# Designing a minibinder against a Bacillota histidinol-phosphatase

The target was histidinol-phosphatase from Bacillota, an enzyme of histidine biosynthesis; the sequence used may represent one domain of it.

Target sequence: MDGHITLKGNYRKDVLDAFVEQAQKTKLSQLVILEPSSMFLECASLYKEVRATYPCQQEWYQAQNICSIMDYHAFIDAMRRESFPIPVKFGICVDYFTQHEILLSQMKAAYSYDCFVGCIRFIDNIAYSWDPQSKEMLWDKYNAAFLYRRYYEMMYALITSRLFDGVSGFDNIHHMQMKPGYSLQHTYNKLAMLLALQHMYVEDDARDVLSVRGSSGRLSEAFREICMAKHIRIVPCSYAERPEEMCY

The starting design was a helical minibinder of 71 residues: MKFSSEELREILREFLLDGMDENVIELLIRNGLSEEDFEEVIREVLEETKDDEDKQEYIKEIAEAFKEMKR

Predicted complex (target, then binder):
């Protein structure tokens, strides 16, 4: 299966058919479309604090915010009336904010998504993985151990919120290649136990290393091993935005 | 995934020693933690932490919270 491809607002059957054709060529059992919450006009309230914290984050948000969620819902409704040679599922990948759990609950209730997936791209409303901006906004200002603890505290809240079927980018805090200054083993075991109790899955980057551009949702080896030992479902994902990016 | 009695007991022990909130208690109940298993783990952890007055008080508070959730 591929658990995370993105149409990025290109809501047309011929576009989806191209992804499905590629999925057949690579012998995938299932395809899951996840659209990011940041691209939808109606999700602006989730990003109120992010937009206010740094000018570059407001600029980022303006570039993301490109279509109506109602266009996506209409597309899903139309595609659910179609027949595909493999199962096709439709969901949303949502930025988790502790202060916005009510809004996230309302989004989940407003439409019958096949999956509702959470991610953490902002530590206390500040982007942590932008090169070089996040260095000035976070890593140069705060102790790395503190930022790692805050990230996994937010992850704890995401998992215990009961809103999500899965987590995207569980280990993405490692993207800036900072050292946490303490062992993550205890943190990983505790969060994996919670994932198991919630019957949640985790996404992992399944792309061939030689064919990838470099940015990755790849789990650390340590966390992957813990997930396997606790029988947590690991969902392979390409994060493809075009069919040719579905390379395994 | 279906949890065995022993798996649920080990998870409860881990969170009692580390610290837990009502969400974790509720998750354990939803996954089939029995009152017998809960009470036995509480007794074991209370014995293991008998020299730590703060942990003793905390664990007793968790035990009361569990009983209220089961009512």
């Amino acid at each position: 299966m591929d658990g995370h491809i993105t149409l990025k607002g290109n809501y047309r059957k011929d576009v989806l058919d191209a992804f499905v054709e590629q999925a057949q060529k690579t012998k995938l059992s299932q395809l899951v479309i996840l659209e990011p919450s940041s691209m939808f006009l109606e999700c602006a309230s989730l990003y109120k604090e992010v937009r206010a914290t740094y000018p570059c984050q407001q600029e980022w948000y303006q570039a993301q915010n490109i279509c109506s969620i109602m266009d996506y819902h209409a597309f899903i409704d139309a595609m659910r009336r179609e027949s595909f040679p493999i199962p096709v599922k439709f969901g949303i990948c949502v930025d988790y904010f502790t202060q916005h759990e009510i809004l996230l609950s309302q989004m989940k209730a407003a439409y019958s998504y096949d999956c509702f997936v959470g991610c953490i791209r902002f530590i206390d409303n500040i982007a942590y993985s932008w090169d070089p901006q996040s260095k000035e906004m976070l890593w140069d200002k705060y102790n790395a151990a503190f930022l790692y603890r805050r990230y996994y505290e937010m992850m704890y809240a995401l998992i215990t919120s009961r809103l999500f079927d899965g987590v995207s980018g569980f280990d993405n805090i490692h993207h800036m290649q900072m050292k946490p200054g303490y062992s993550l083993q205890h943190t990983y075991n505790k969060l994996a136990m919670l994932l198991a109790l919630q019957h949640m899955y985790v996404e992992d980057d399944a792309r061939d290393v030689l064919s990838v551009r470099g940015s990755s949702g790849r789990l650390s080896e340590a966390f992957r091993e813990i997930c396997m030992a606790k029988h947590i479902r690991i969902v392979p994902c390409s994060y493809a935005e075009r069919p040719e990016e579905m390379c395994y | 995934m279906k949890f065995s009695s022993e798996e649920l007991r080990e998870i409860l022990r881990e969170f009692l020693l580390d610290g837990m909130d009502e969400n974790v208690i509720e998750l354990l109940i939803r996954n089939g933690l029995s009152e017998e298993d809960f009470e036995e783990v509480i007794r074991e952890v209370l014995e293991e932490t008998k020299d730590d007055e703060d942990k003793q008080e905390y664990i007793k508070e968790i035990a009361e919270a569990f009983k209220e959730m089961k009512r």

The site comprised the target's helical residues Tyr156, Thr160, His186, Lys190, Met193, Leu194, Ala196, Leu197, Gln198 and Lys230, together with loop residues Arg162, His199 and His231. Every structure and effect described here came from a prediction model, and none was measured. Each variant was made from the best design so far and compared with it.

## 1. Binder positions 15 and 18

Following the mutations Phe15 to Tyr and Asp18 to Gly, predicted binding was reduced. In the binder's first helix, Phe15 had rested against target Lys190, Met193 and Leu194, while Asp18 hydrogen-bonded to His186 and formed a salt bridge with Lys190. The variant had no reliable pose, perhaps because a hydroxyl entered a greasy patch, or because glycine removed polar contacts and loosened the helix.

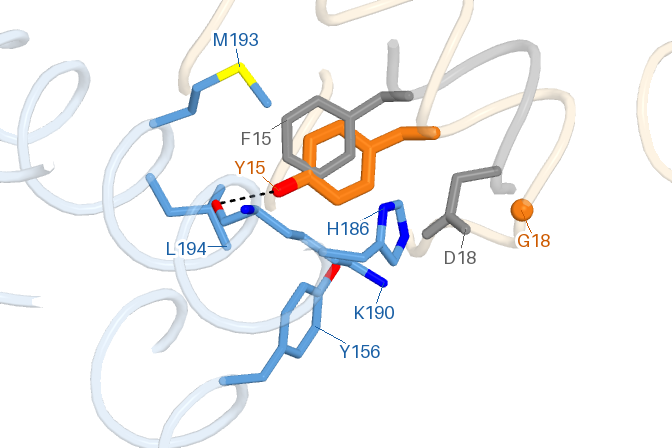
Phe15 to Tyr and Asp18 to Gly near target His186, Lys190 and Met193, with old side chains gray, new ones orange and target residues blue. Each close-up shows one of several predicted models, with close polar atoms joined by dashes; some don't hold up in repeat predictions, and the text doesn't count them.

## 2. Binder positions 26, 30 and 31

The predicted affinity of the Glu26 to Arg, Arg30 to Lys and Asn31 to Phe variant came out behind the starting design. The model could not place it confidently. In the second helix, Arg26 replaced a salt bridge to target Arg162 with potential repulsion, and Lys30 kept a positive charge nearby. Phenylalanine could not reproduce Asn31's hydrogen bonds to target His199 and the Leu197 backbone.

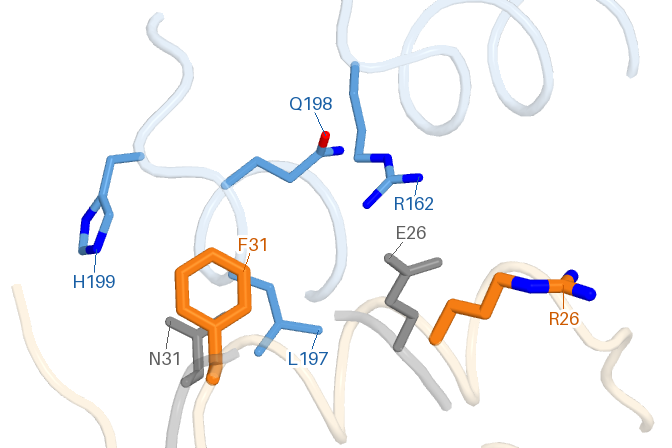
Asn31 to Phe and Glu26 to Arg beside target Arg162, Leu197 and His199.

## 3. Binder positions 3, 15 and 27

With Phe3 to Glu, Phe15 to Met and Leu27 to Val, the binder was expected to bind less avidly than the starting design. No dependable pose emerged. Phe3, in the N-terminal loop, had covered target Ala196 and Leu197, an unpromising place for a charge. Phe15 also lost its ring, and Leu27, which had met target Leu197 and Gln198, was shortened, so the cause remained ambiguous.

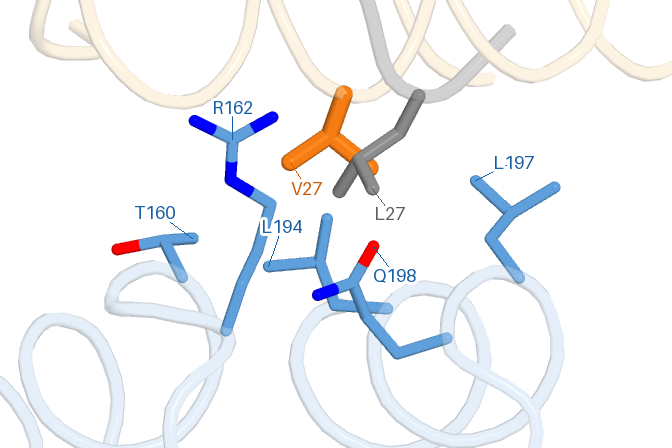
Leu27 to Val near target Leu194, Leu197 and Gln198.

## 4. Binder positions 1 and 18

Following Met1 to Glu and Asp18 to Glu, predicted binding was essentially unaltered. Met1 had leaned on target His231, whereas Glu1 only grazed His199. The longer Glu18 merely brushed target Lys190, without Asp18's salt bridge or hydrogen bond to His186. The contacts did not explain why these losses cost so little, and the starting design was retained.

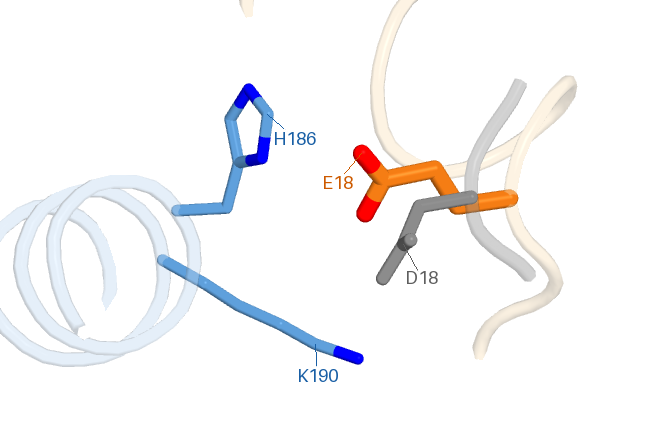
Asp18 to Glu beside target His186 and Lys190.

## 5. Binder positions 1, 23 and 27

The computed affinity of the Met1 to His, Asn23 to Lys and Leu27 to Ala variant came out far ahead of the starting design. His1 still met target His231, and Lys23 still met Thr160. Ala27 kept target Leu197 but released Gln198, which now hydrogen-bonded to binder Arg30. Binder Val24 gained packing against target Leu194, while binder Glu26 lost its salt bridge to Arg162.

The small alanine may have let the second helix settle more favorably, although no mutation was tested alone. All three were carried forward.

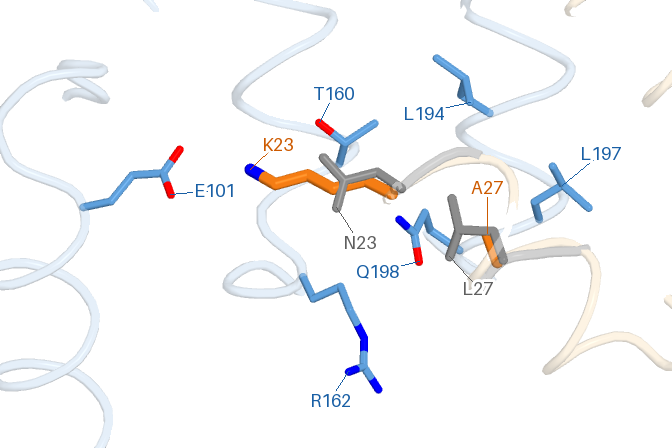
Leu27 to Ala and Asn23 to Lys near target Thr160, Leu197 and Gln198.

## 6. Binder positions 3 and 69

The Phe3 to Leu and Met69 to Leu variant was predicted to bind more avidly than the best design so far. Leu3 covered target Ala196 and Leu197 as Phe3 had, suggesting that this nonpolar spot needed no ring. Position 69, in the fourth helix, made no lasting target contact either way. Binder Glu10 gained packing on target Met193 and binder Glu14 a hydrogen bond to His186, while Val24's packing on Leu194 lapsed. Both mutations were kept.

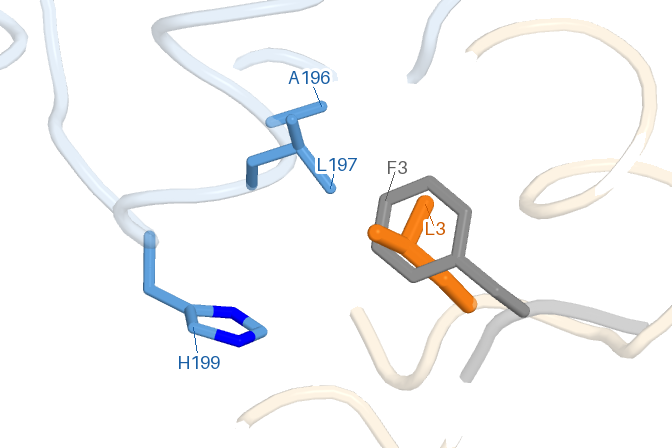
Phe3 to Leu beside target Ala196, Leu197 and His199.

## 7. Binder positions 7, 8 and 23

Following Glu7 to Asp, Leu8 to Tyr and Lys23 to Ile, predicted binding was greatly reduced. Asp7 lost a glancing contact with target His231, and Ile23 still met Thr160. Tyr8 pressed against target Leu197, which Leu8 had only skimmed, while binder Leu3 lost that residue and binder Asp21 lost its packing on Tyr156. The bulky tyrosine may have displaced Leu3.

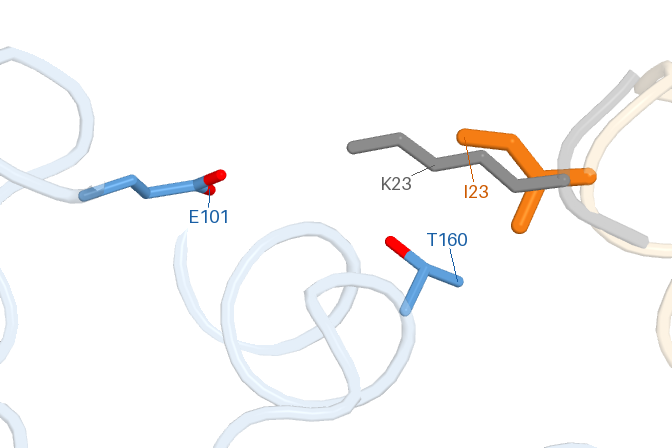
Lys23 to Ile near target Glu101 and Thr160.

## 8. Binder positions 14, 15 and 31

The modelled affinity of the Glu14 to Gln, Phe15 to Tyr and Asn31 to Ala variant fell far behind the best design so far. Its placement was uncertain. Glu14 had hydrogen-bonded to target His186 and lain against Met193, and Gln14 removed its charge. Tyr15 again added a hydroxyl to a nonpolar contact, while Ala31 could not supply Asn31's hydrogen bonds. Any of these could have contributed.

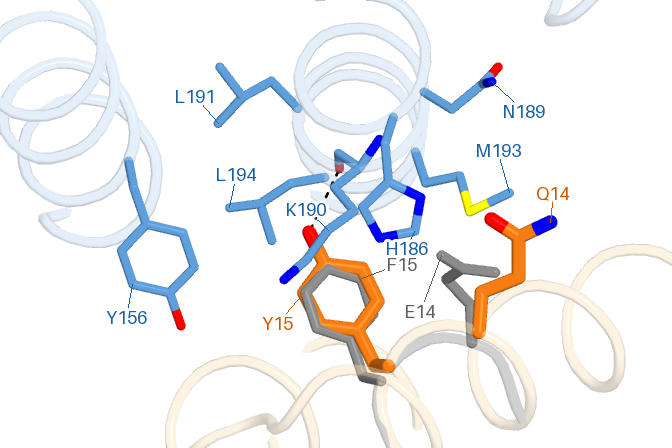
Phe15 to Tyr and Glu14 to Gln near target His186, Lys190 and Met193.

## 9. Binder positions 11, 14 and 15

With Ile11 to Gln, Glu14 to Gln and Phe15 to Tyr, the binder was expected to bind much less avidly than the best design so far. Again no reliable pose was found, even with Asn31 intact. Ile11 had spanned target Met193 and Leu197, so Gln11 and Tyr15 together probably made the first helix too polar for this surface.

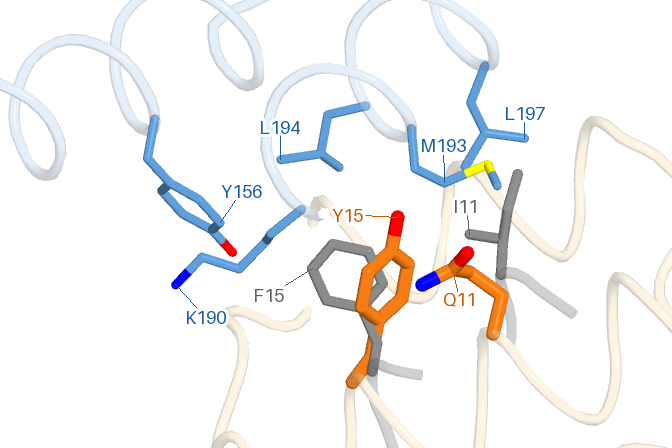
Phe15 to Tyr and Ile11 to Gln beside target Met193, Leu194 and Leu197.

## 10. Binder positions 11, 27 and 28

Following Ile11 to Phe, Ala27 to Ile and Leu28 to Ile, predicted binding dropped sharply. All three still met target Leu197, Phe11 kept Met193, and Ile27 also reached Thr160 and Gln198. Binder Phe15 and Met20 gained packing too, but hydrogen bonds from binder Glu14 to His186 and Asp21 to Tyr156 disappeared. Extra bulk may have shifted the helices, adding contact at the expense of fit.

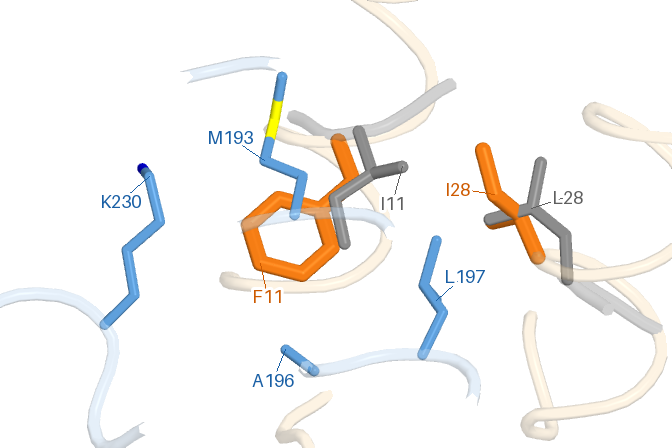
Ile11 to Phe and Leu28 to Ile near target Met193, Ala196 and Leu197.

## 11. Binder positions 7, 19 and 23

The predicted affinity of the Glu7 to Gln, Gly19 to Pro and Lys23 to Ala variant came out far behind the best design so far. Positions 7 and 19 remained marginal contacts, and Ala23 only brushed target Tyr156, Thr160 and Leu194. Binder His1 traded packing on His231 for a backbone hydrogen bond to His199. Weaker packing on Thr160 could have mattered, as could proline stiffening the loop between the first two helices.

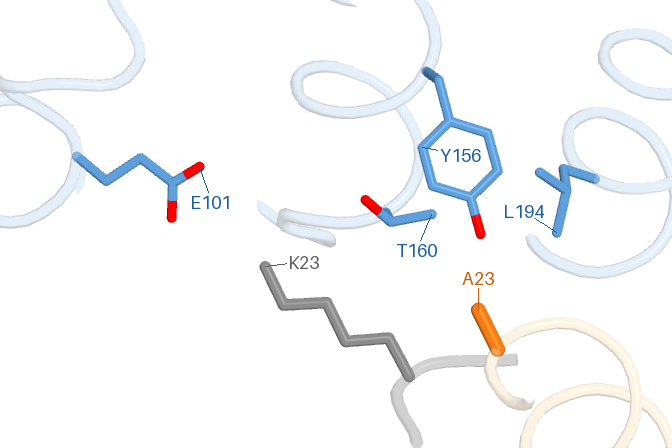
Lys23 to Ala near target Tyr156, Thr160 and Leu194.

## 12. Binder positions 15 and 18

The Phe15 to Arg and Asp18 to Glu variant was predicted to bind far less avidly than the best design so far. It could not be placed with confidence. Because Glu18 had been tolerated in variant 4, albeit in an earlier background, Arg15 was the likelier cause. It replaced a ring against target Met193 and Leu194 with a positive charge close to Lys190.

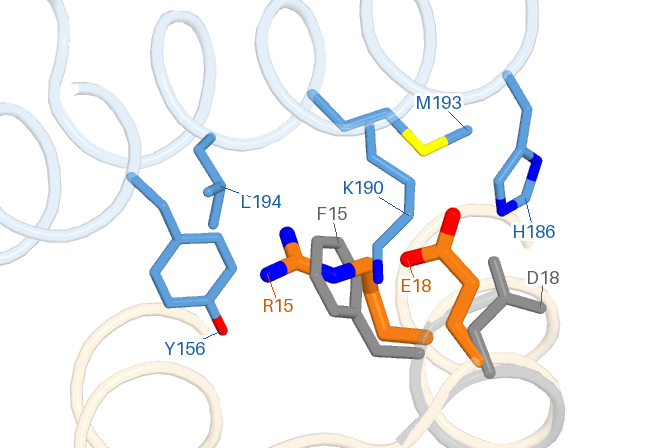
Phe15 to Arg and Asp18 to Glu, laid onto the earlier design's pose, near target His186, Lys190 and Met193.

## 13. Binder positions 14, 24 and 30

Following Glu14 to Gln, Val24 to Tyr and Arg30 to His, predicted binding was reduced. The binder adopted a different pose, with Gln14 hydrogen-bonding to target Ser45 and Arg51, and Tyr24 to the backbone of Tyr61 and Gln62. His30 had no persistent contact, whereas Arg30 had bonded to target Gln198. Losing that bond, or crowding Val24's place near Leu194, may have disfavored the original site.

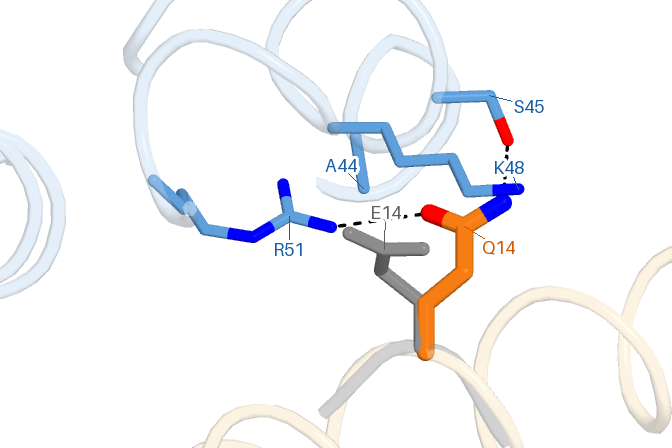
Glu14 to Gln, with the old binder laid onto the new pose, near target Ser45, Lys48 and Arg51.

## 14. Binder positions 9, 12 and 65

The computed affinity of the Arg9 to Lys, Leu12 to Ala and Ala65 to Lys variant came out ahead of the best design so far. None of these residues, in the first and fourth helices, steadily contacted the target before or after. Binder Glu10 and Asp21 lost packing on Met193 and Tyr156, and Glu14 lost its hydrogen bond to His186. The contacts did not account for the gain, which may have arisen within the binder's fold. All three mutations were carried forward.

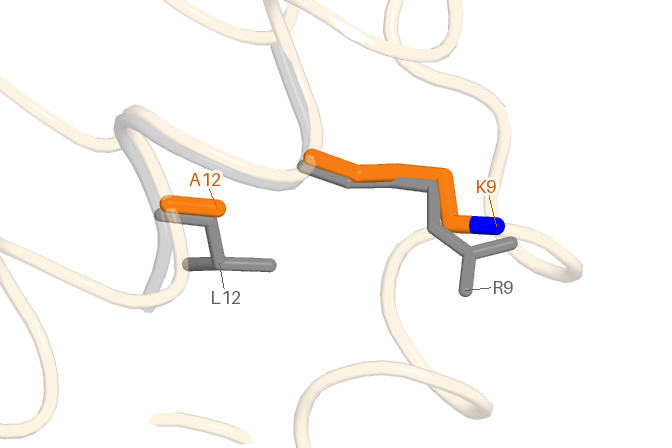
Arg9 to Lys and Leu12 to Ala, with no target residue close enough to be drawn.

## 15. Binder positions 7, 8 and 14

With Glu7 to Ala, Leu8 to Met and Glu14 to His, the binder was expected to bind less avidly than the best design so far. His14 preserved the packing on target Met193. Positions 7 and 8 lost their faint contacts with target His231 and Leu197, and binder His1 slipped off His231, suggesting a less securely seated N-terminus.

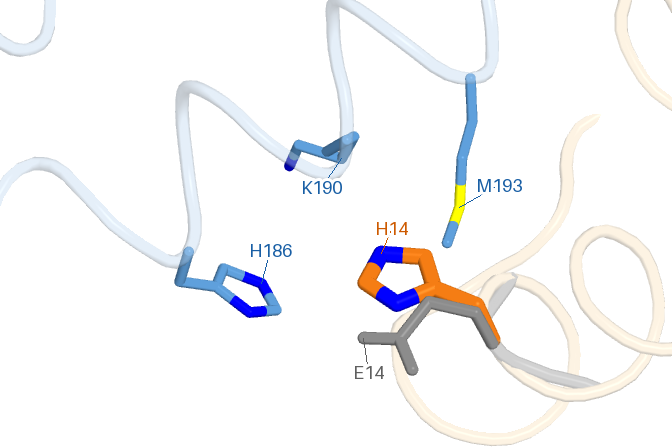
Glu14 to His beside target His186, Lys190 and Met193.

## 16. Binder positions 8 and 11

Following Leu8 to Asp and Ile11 to Leu, predicted binding was greatly reduced, and no trustworthy pose remained. Asp8 introduced a charge at the edge of target Leu197, plausibly the more disruptive change. Leu11 was still hydrophobic, but its different branching may have suited Met193 and Leu197 less well.

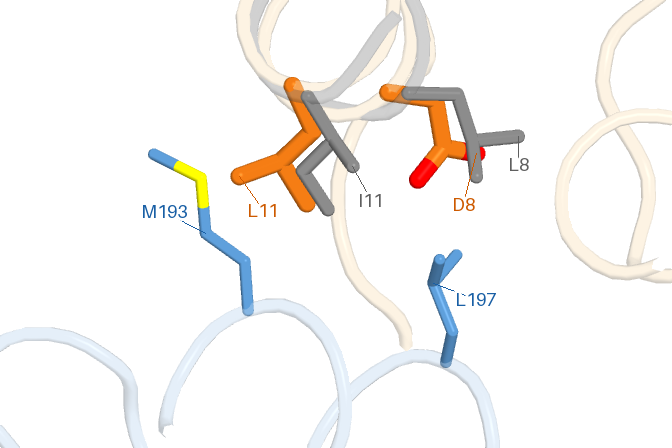
Ile11 to Leu and Leu8 to Asp, laid onto the earlier design's pose, near target Met193 and Leu197.

## The final design and the target's preferences

Variant 14 was the best overall, with a confidently modelled interface and far better predicted binding than the start. It combined the mutations of variants 5, 6 and 14.

Final sequence: HKLSSEELKEIAREFLLDGMDEKVIEALIRNGLSEEDFEEVIREVLEETKDDEDKQEYIKEIAEKFKELKR

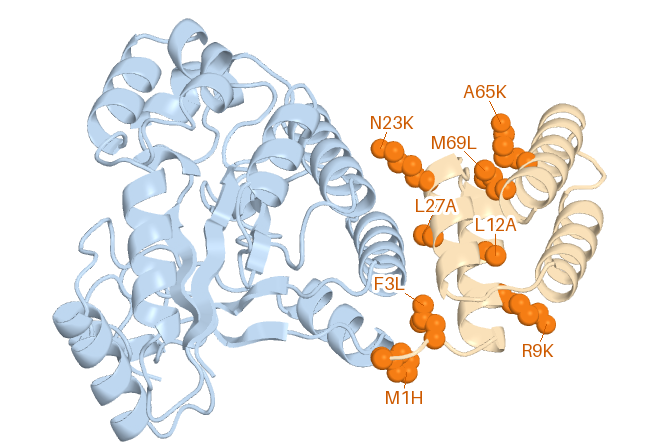
The final complex, with the target pale blue, the binder pale orange and side chains that differ from the start as orange spheres.

The predictions favored a nonpolar center over target Met193, Leu194, Ala196 and Leu197, supplied by binder Leu3, Ile11, Phe15, Leu28 and a small Ala27. Every variant that replaced Phe15 lost a confident pose, though each carried other mutations too.

Around that center, the favored design paired binder Asp18 with target His186 and Lys190, Asp21 with Tyr156, Lys23 with Thr160, Arg30 with Gln198, Asn31 with His199 and the Leu197 backbone, and His1 with His231. These rim positions suited polar side chains, although positions 1 and 18 tolerated glutamate together.

With the caveat that mutations were always tested in groups, the predictions argued against polar or charged replacements at binder positions 3, 8, 11 and 15, extra bulk at 8, 11, 24 and 27, proline at 19, and giving up the hydrogen bonds of Asn31.